The target is a CC-NBS-LRR class disease resistance protein from almond (Prunus dulcis), possibly a single domain of it.

Target sequence: MSQISSLKFWMANLAKLEFAALDLSGDNYLSWVLDAKIHLRANGFGQTIVDENDASPEENAKAMIFLRHHIHEALKSEYMVVDEPLDLWKALGER

Starting minibinder: QSRRERFFELLDELDPKMDEFISLADEILNGDDEEVSEETYERAGETLAEVISLMEILQAMAA

Structure prediction before any mutation:
Amino acid sequence: MSQISSLKFWMANLAKLEFAALDLSGDNYLSWVLDAKIHLRANGFGQTIVDENDASPEENAKAMIFLRHHIHEALKSEYMVVDEPLDLWKALGER
Amino acid sequence: QSRRERFFELLDELDPKMDEFISLADEILNGDDEEVSEETYERAGETLAEVISLMEILQAMAA
């Protein structure tokens, strides 16, 4: 109906939308990148994966928890020593 | 190769549109009753339409 109702509906659903974890094959990588970017920005952590960001330690920690929840358990184990979301993001994009 | 390159080019366009929409949405949702300008409502609607359009294109390219 109104633009305001669409706005509230879209924001509420986007922030809560579940999406598939990044699989080991990488077959869902492009879909995962889109979904992860949208979710991070919708939750206020979008800058955590941008070069030369000024994200706070709290923002980085929240983004890291989010990313680890959305990658395959084997990938989580492989990168468990990585402690910055930007570093994890880049590492996943290079594989 | 050009499909993957096009995907990331469009994804880079989505980033600032998302930021603009979130900023406008924040102003609308956190603003006092009648203090939010009509221009802000209009810009938010335009930006949302652009975000949705880019998202639909990107989702189709990623499928």
């Amino acid at each position: 109906m109104s633009q305001i109702s669409s706005l509230k509906f879209w924001m509420a659903n986007l922030a809560k939308l579940e999406f598939a974890a990044l699989d080991l094959s990488g077959d869902n990588y492009l879909s995962w990148v889109l979904d992860a970017k949208i979710h991070l920005r919708a939750n206020g952590f979008g800058q955590t994966i941008v070069d030369e960001n000024d994200a706070s330690p709290e923002e980085n920690a929240k983004a890291m928890i989010f990313l680890r929840h959305h990658i395959h358990e084997a990938l989580k184990s492989e990168y468990m020593v990585v402690d910055e979301p930007l570093d994890l993001w880049k590492a996943l994009g290079e594989r | 190769q050009s499909r993957r390159e096009r995907f990331f080019e469009l994804l880079d366009e989505l980033d600032p549109k998302m930021d603009e929409f979130i900023s406008l949405a924040d102003e609308i949702l956190n603003g006092d009753d009648e203090e939010v300008s009509e221009e802000t409502y209009e810009r938010a609607g335009e930006t949302l339409a652009e975000v949705i359009s880019l998202m639909e294109i990107l989702q189709a390219m990623a499928a």

All structures and changes in binding described here come from prediction, not measurement.

## Mutant 1: F7Q and D15Q

When introduced into the starting binder, our first parent, F7Q and D15Q are predicted to impair binding severely. In the parent, Phe7 rests on target Leu30, and Asp15 forms salt bridges with target Lys37 and Arg41. Glutamine offers neither an aromatic ring nor a negative charge, so either swap could be costly, but the mutant cannot be placed reliably on the target. The parent stays.

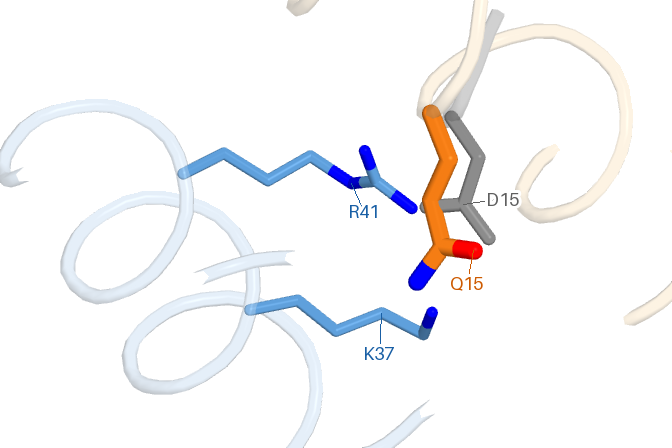
D15Q, laid onto the parent's pose, near target Lys37 and Arg41, with the old side chain gray, the new one orange and target residues blue. Here and below, any dashes link polar atoms that lie close in one sampled model; the text goes by what most predictions agree on, which may be fewer bonds.

## Mutant 2: D15E and A62S

For the D15E and A62S mutant, the modelled interface binds about as well as before. Binder Glu15 keeps both salt bridges, and Ser62 sits against target Leu30 and Ser31 as alanine did, although binder Leu11 loses touch with target Leu34. Preserving the charge at 15 and the small size at 62 seems sufficient. Neither swap is kept.

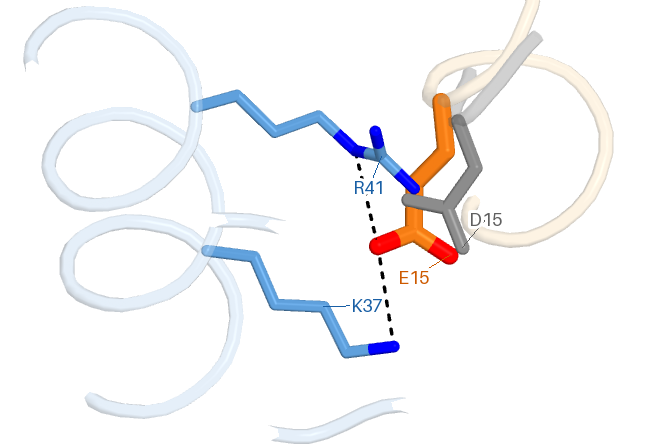
D15E beside target Lys37 and Arg41.

## Mutant 3: I28A and Y41M

Placing I28A and Y41M on the binder leaves predicted affinity level with the parent's. Binder Ile28 only grazes target Leu7, and alanine only grazes target Ile4, so little is at stake there. Met41 keeps the tyrosine's contact with target Ile4 and adds Gln3, with no evident benefit. The parent is unchanged.

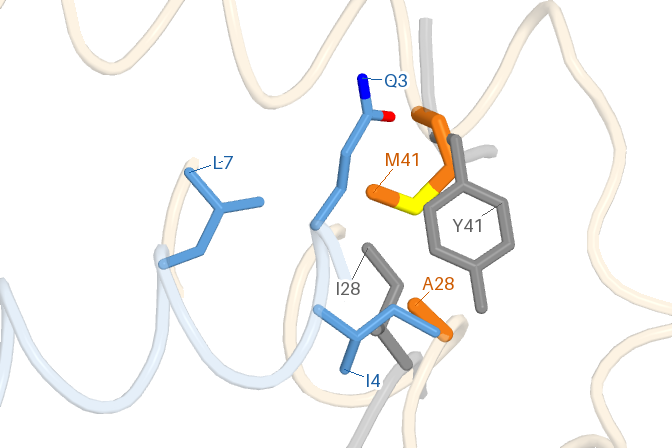
Y41M and I28A with target Gln3, Ile4 and Leu7.

## Mutant 4: F7Y and L58F

With F7Y and L58F in place, the binder is predicted to fall far short of the parent. The parent's Phe7 and Leu58 lie against target Leu30 and Leu34, respectively. An added hydroxyl may suit that greasy surface poorly, or a rigid ring at 58 may crowd it; without a trustworthy model of the complex, both remain guesses. The swaps are dropped.

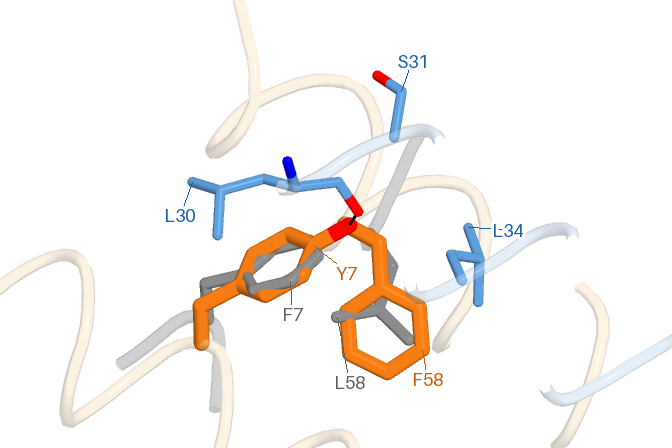
F7Y and L58F with target Leu30, Ser31 and Leu34.

## Mutant 5: R4S and F21W

In the R4S and F21W mutant, computed recognition of the target is poorer. Binder Trp21 meets the same target residues as phenylalanine: Leu7, Trp10 and Met11. Ser4 gives up arginine's faint touch on target Tyr29 and Leu30, while binder Asp15 gains packing against target Lys37. These small differences do not explain the decline. The parent stays.

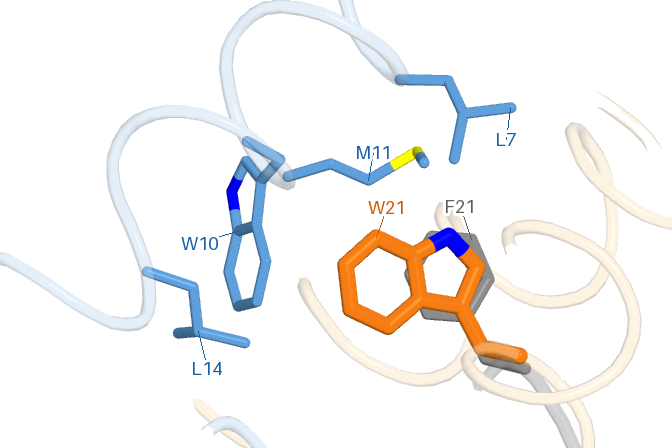
F21W among target Leu7, Trp10, Met11 and Leu14.

## Mutant 6: R4Y and A62L

As for R4Y and A62L, the binder ends up with weaker predicted binding and no dependable bound structure. The parent's small Ala62 fits against target Leu30 and Ser31, where leucine may lack room. Replacing binder Arg4, which brushes target Tyr29 and Leu30, could also contribute. Neither swap is kept.

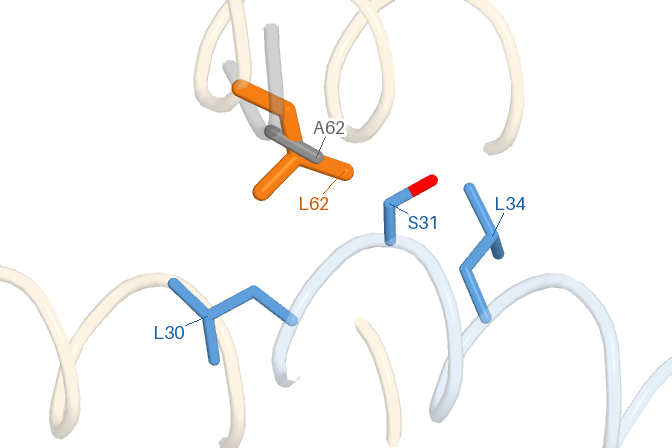
A62L near target Leu30, Ser31 and Leu34.

## Mutant 7: I52M and M55I

Introduced together, I52M and M55I improve predicted binding. Binder Met55 touched target Trp10 and Ile38, whereas Ile55 keeps only Ile38, and position 52 loses its glancing contact with Trp10. The contacts therefore do not account for the gain, though isoleucine, being less flexible than methionine, may cost less to immobilize. This mutant becomes the parent.

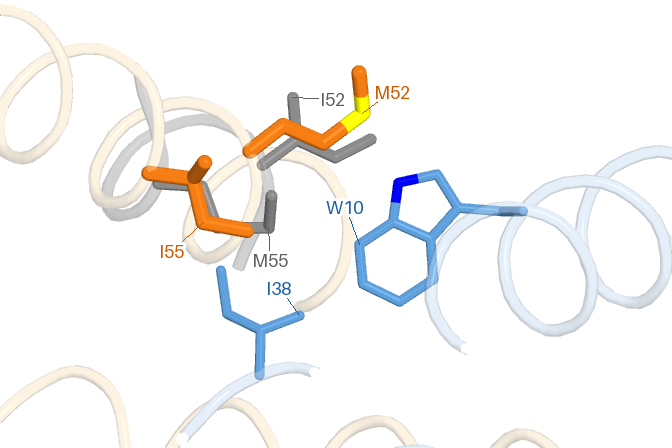
M55I and I52M with target Trp10 and Ile38.

## Mutant 8: Q59M and A62E

For the Q59M and A62E mutant, the interface is expected to bind far worse, and its geometry is uncertain. In the parent, Gln59 leans on target Leu34, and Ala62 on target Leu30 and Ser31. Glutamate brings bulk and charge to a spot that tolerated serine, making it a plausible culprit, although Q59M is not tested alone. Both are discarded.

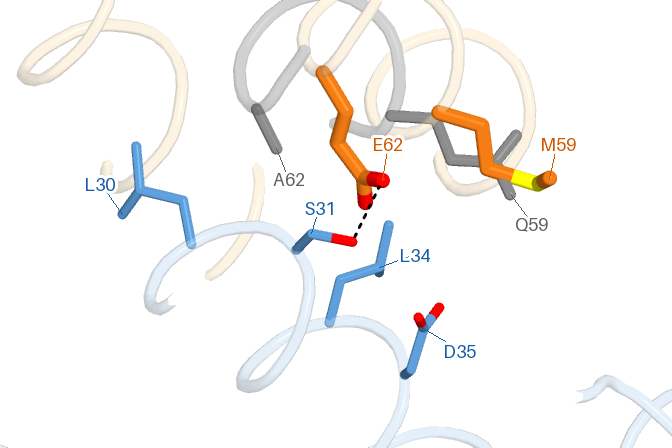
A62E and Q59M with target Leu30, Ser31, Leu34 and Asp35.

## Mutant 9: L11D, Y41F and L58E

Putting L11D, Y41F and L58E on the binder lowers computed affinity relative to the parent. Binder Asp11 gains a salt bridge with target Lys37 but loses leucine's contact with target Leu34, against which Glu58 now places a charge. Phe41 touches target Ile4 as well as Gln3. A new ion pair apparently cannot repay the loss of nonpolar cover around Leu34. The parent stays.

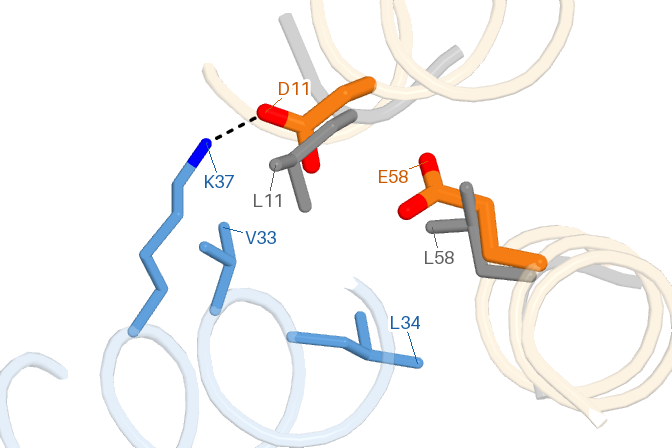
L11D and L58E with target Val33, Leu34 and Lys37.

## Mutant 10: A25Q and I28V

With A25Q and I28V in place, the binder roughly matches the parent in the prediction. Binder Gln25 reaches target Met11, which alanine scarcely met. Position 28 trades target Leu7 for Ile4, which binder Tyr41 now touches too. Extra contacts at this end of the interface again bring no clear advantage, and the swaps are left behind.

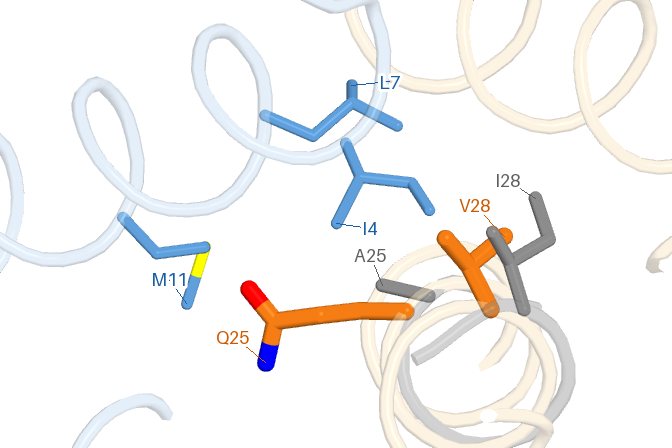
I28V and A25Q with target Ile4, Leu7 and Met11.

## Mutant 11: D15T, I55L and A62H

When introduced into the parent, D15T, I55L and A62H greatly impair predicted binding, leaving no reliable complex to inspect. Threonine removes the charge that paired with target Lys37 and Arg41, leucine reshapes the side chain facing target Ile38, and histidine puts a ring where alanine met target Leu30 and Ser31. Any of these could hurt, and none is kept.

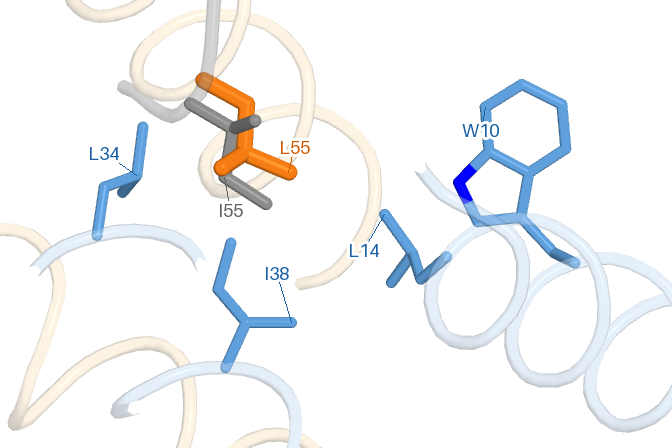
I55L with target Trp10, Leu14, Leu34 and Ile38.

## Mutant 12: L11E and A25I

For the L11E and A25I mutant, the modelled interface binds worse. Binder Glu11 touches target Lys37 without forming a salt bridge, and both it and Gln59 lose target Leu34. Binder Ile25 picks up target Leu7 as Ile28 lets go of it, and Ile22 gains target Arg41. As with aspartate, an acid at 11 seems a poor substitute for a hydrophobic side chain. The parent stays.

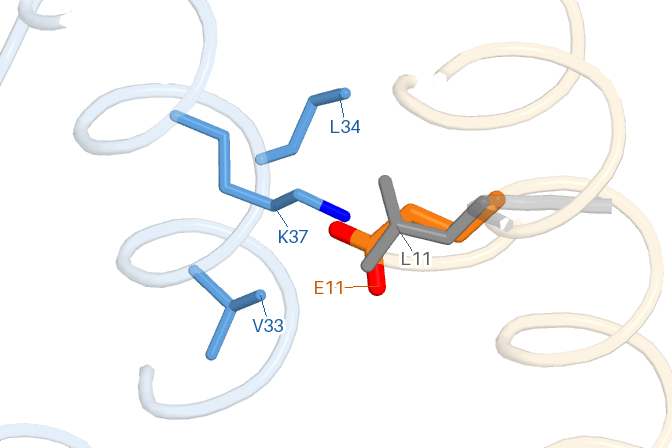
L11E beside target Val33, Leu34 and Lys37.

## Mutant 13: L11F and M18W

Placing L11F and M18W on the binder raises predicted affinity above the parent's. Phe11 keeps target Leu34 and Lys37 and adds Val33. Trp18 keeps target Ile38 and Arg41 while extending to Trp10 and Met11, spanning two helical stretches of the target.

Other binder residues adjust: Phe7 gains target Val33, Ile55 gains Trp10, Ile28 loses Leu7, and Asp15 shifts its packing from Arg41 to Lys37. The larger rings probably fill the nonpolar surface more completely, though their shares cannot be separated. Both swaps enter the new parent.

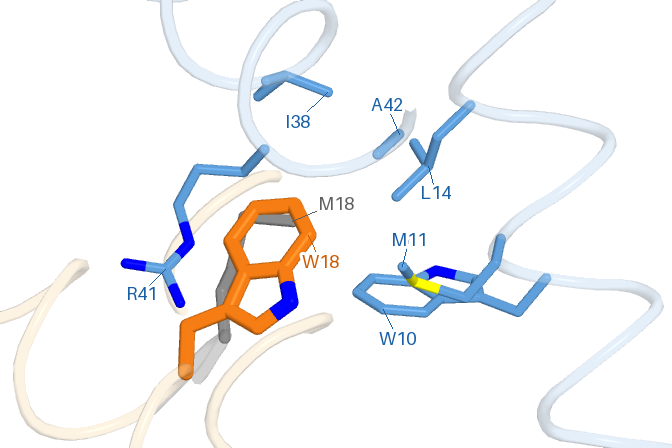
M18W among target Trp10, Met11, Leu14, Ile38, Arg41 and Ala42.

## Mutant 14: L58N and Q59R

With L58N and Q59R in place, the binder is expected to underperform the parent by a wide margin. The parent's Leu58 and Gln59 both rest against target Leu34. Short, polar asparagine would plausibly cover it poorly, but the mutant's placement is too uncertain to show what either new side chain does. The pair is dropped.

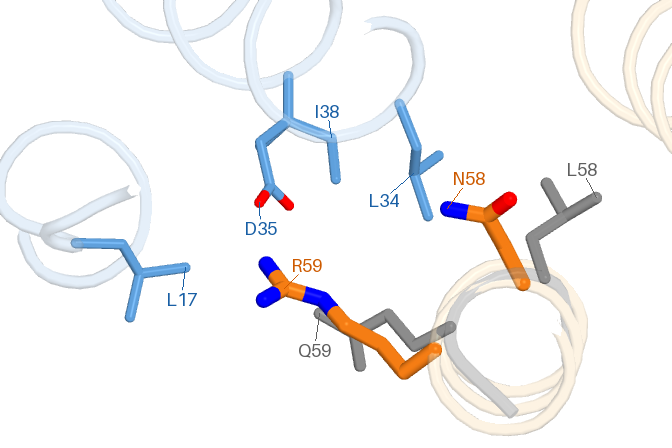
L58N and Q59R, laid onto the parent's pose, with target Leu17, Leu34, Asp35 and Ile38.

## Mutant 15: F11I and A25Y

In the F11I and A25Y mutant, predicted recognition is poorer. Binder Ile11 holds target Leu34 and Lys37 but misses Val33, while Tyr25 settles on target Leu7. Binder Asp15 and Val51 also lose their packing against target Lys37 and Trp10, respectively. This suggests that position 11 benefits from a ring's reach as well as from being hydrophobic. The parent stays.

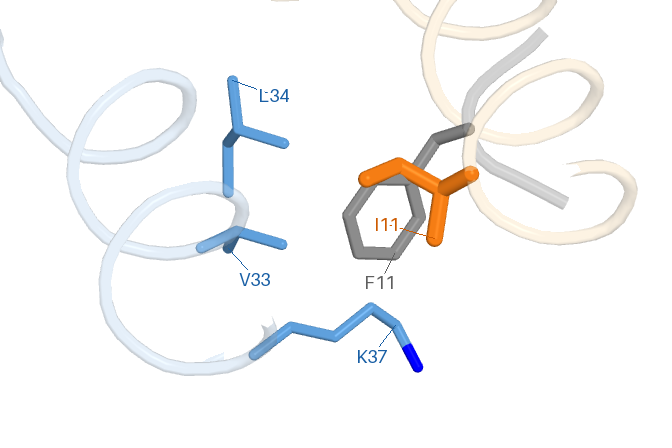
F11I beside target Val33, Leu34 and Lys37.

## Mutant 16: R4S and W18Y

As for R4S and W18Y, the binder ends up with much weaker computed binding. Tyr18 keeps target Met11 and Arg41 and hydrogen bonds to the latter's backbone, but gives up Trp10 and Ile38. Binder Leu48 and Val51 lose Trp10 too. The hydrogen bond seems poor compensation, although Ser4 also forfeits arginine's contact with target Tyr29 and may share the blame. Neither swap is kept.

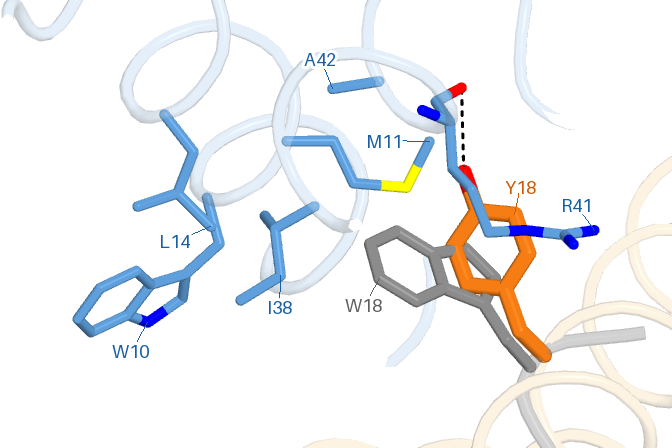
W18Y among target Trp10, Met11, Leu14, Ile38, Arg41 and Ala42.

## Mutant 17: R3K, F11L and A25S

Introduced together, R3K, F11L and A25S impair predicted binding. Binder Leu11 retains target Lys37 but loses Val33 and Leu34. Binder Phe7 also leaves Val33 and Asp15 stops packing against Lys37, though Trp18 gains target Ala42. Since binder positions 3 and 25 hardly engage the target before or after, losing the ring at 11 is the likeliest cause. The parent stays.

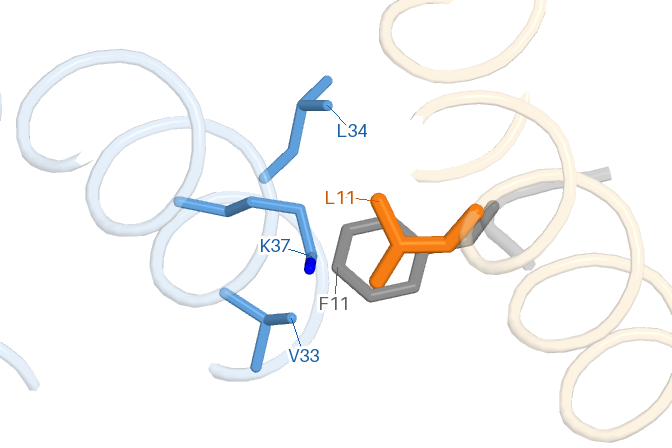
F11L beside target Val33, Leu34 and Lys37.

## Mutant 18: L10Q, E38D and Q59R

For the L10Q, E38D and Q59R mutant, the modelled interface binds better. Binder Arg59 preserves glutamine's contact with target Leu34 and adds a salt bridge to Asp35, while binder Phe7 slips off target Val33. Binder positions 10 and 38 make no lasting target contact in either form, so the salt bridge is the most direct explanation, though it is not isolated. In hindsight, L58N looks like the liability in mutant 14. All three swaps are kept.

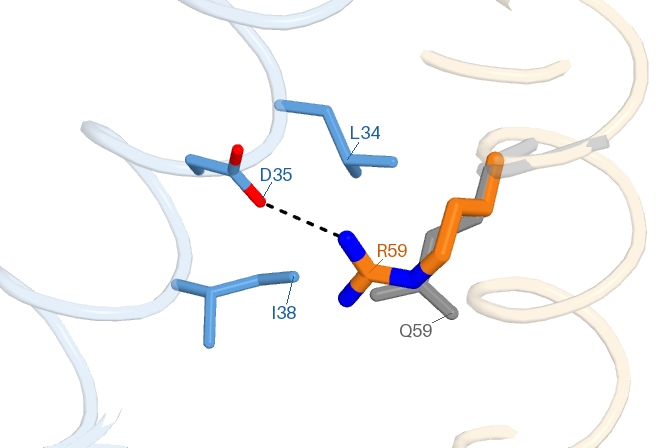
Q59R with target Leu34, Asp35 and Ile38.

## The resulting binder

Mutant 18 is the best design overall, predicted to bind far better than the start. It carries L10Q, L11F, M18W, E38D, I52M, M55I and Q59R.

Final sequence: QSRRERFFEQFDELDPKWDEFISLADEILNGDDEEVSDETYERAGETLAEVMSLIEILRAMAA

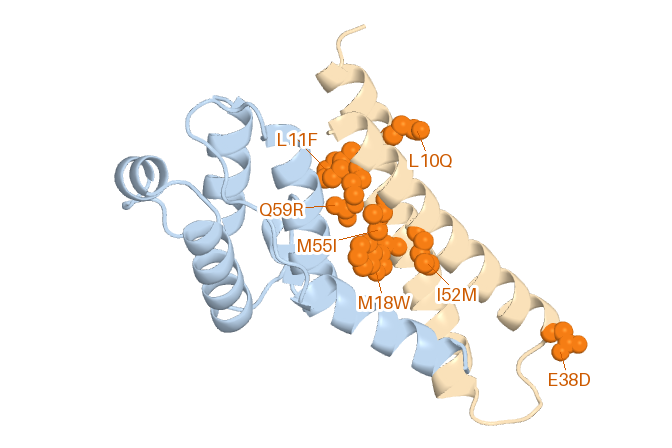
The final complex, with the target pale blue, the binder pale orange and side chains that differ from the start as orange spheres.

## What this target wants

The predictions favor a hydrophobic core with aromatic side chains on the binder's first helix: Phe11 over target Val33, Leu34 and Lys37, and Trp18 across target Trp10, Met11, Ile38 and Arg41. Binder Phe7 and Phe8 cover target Leu30. From the second helix, Leu48, Met52 and Ile55 gather around target Trp10 in the confidently modelled final complex, and Leu58 covers target Leu34.

Around that core they favor complementary charges: acids at binder position 15 for target Lys37 and Arg41 and at 19 for Arg41, and arginine at 59 for target Asp35. Binder position 62 does best small, as alanine or serine, while 28 and 41 appear tolerant.

Because the swaps always come in groups, the warnings are inferences. Predicted binding falls in mutants that put acids at binder position 11, shrink the rings at 11 or 18, neutralize 15, enlarge 62, or replace Arg4, Phe7 or Leu58. A new polar interaction seems worthwhile here when it leaves the hydrophobic core in place.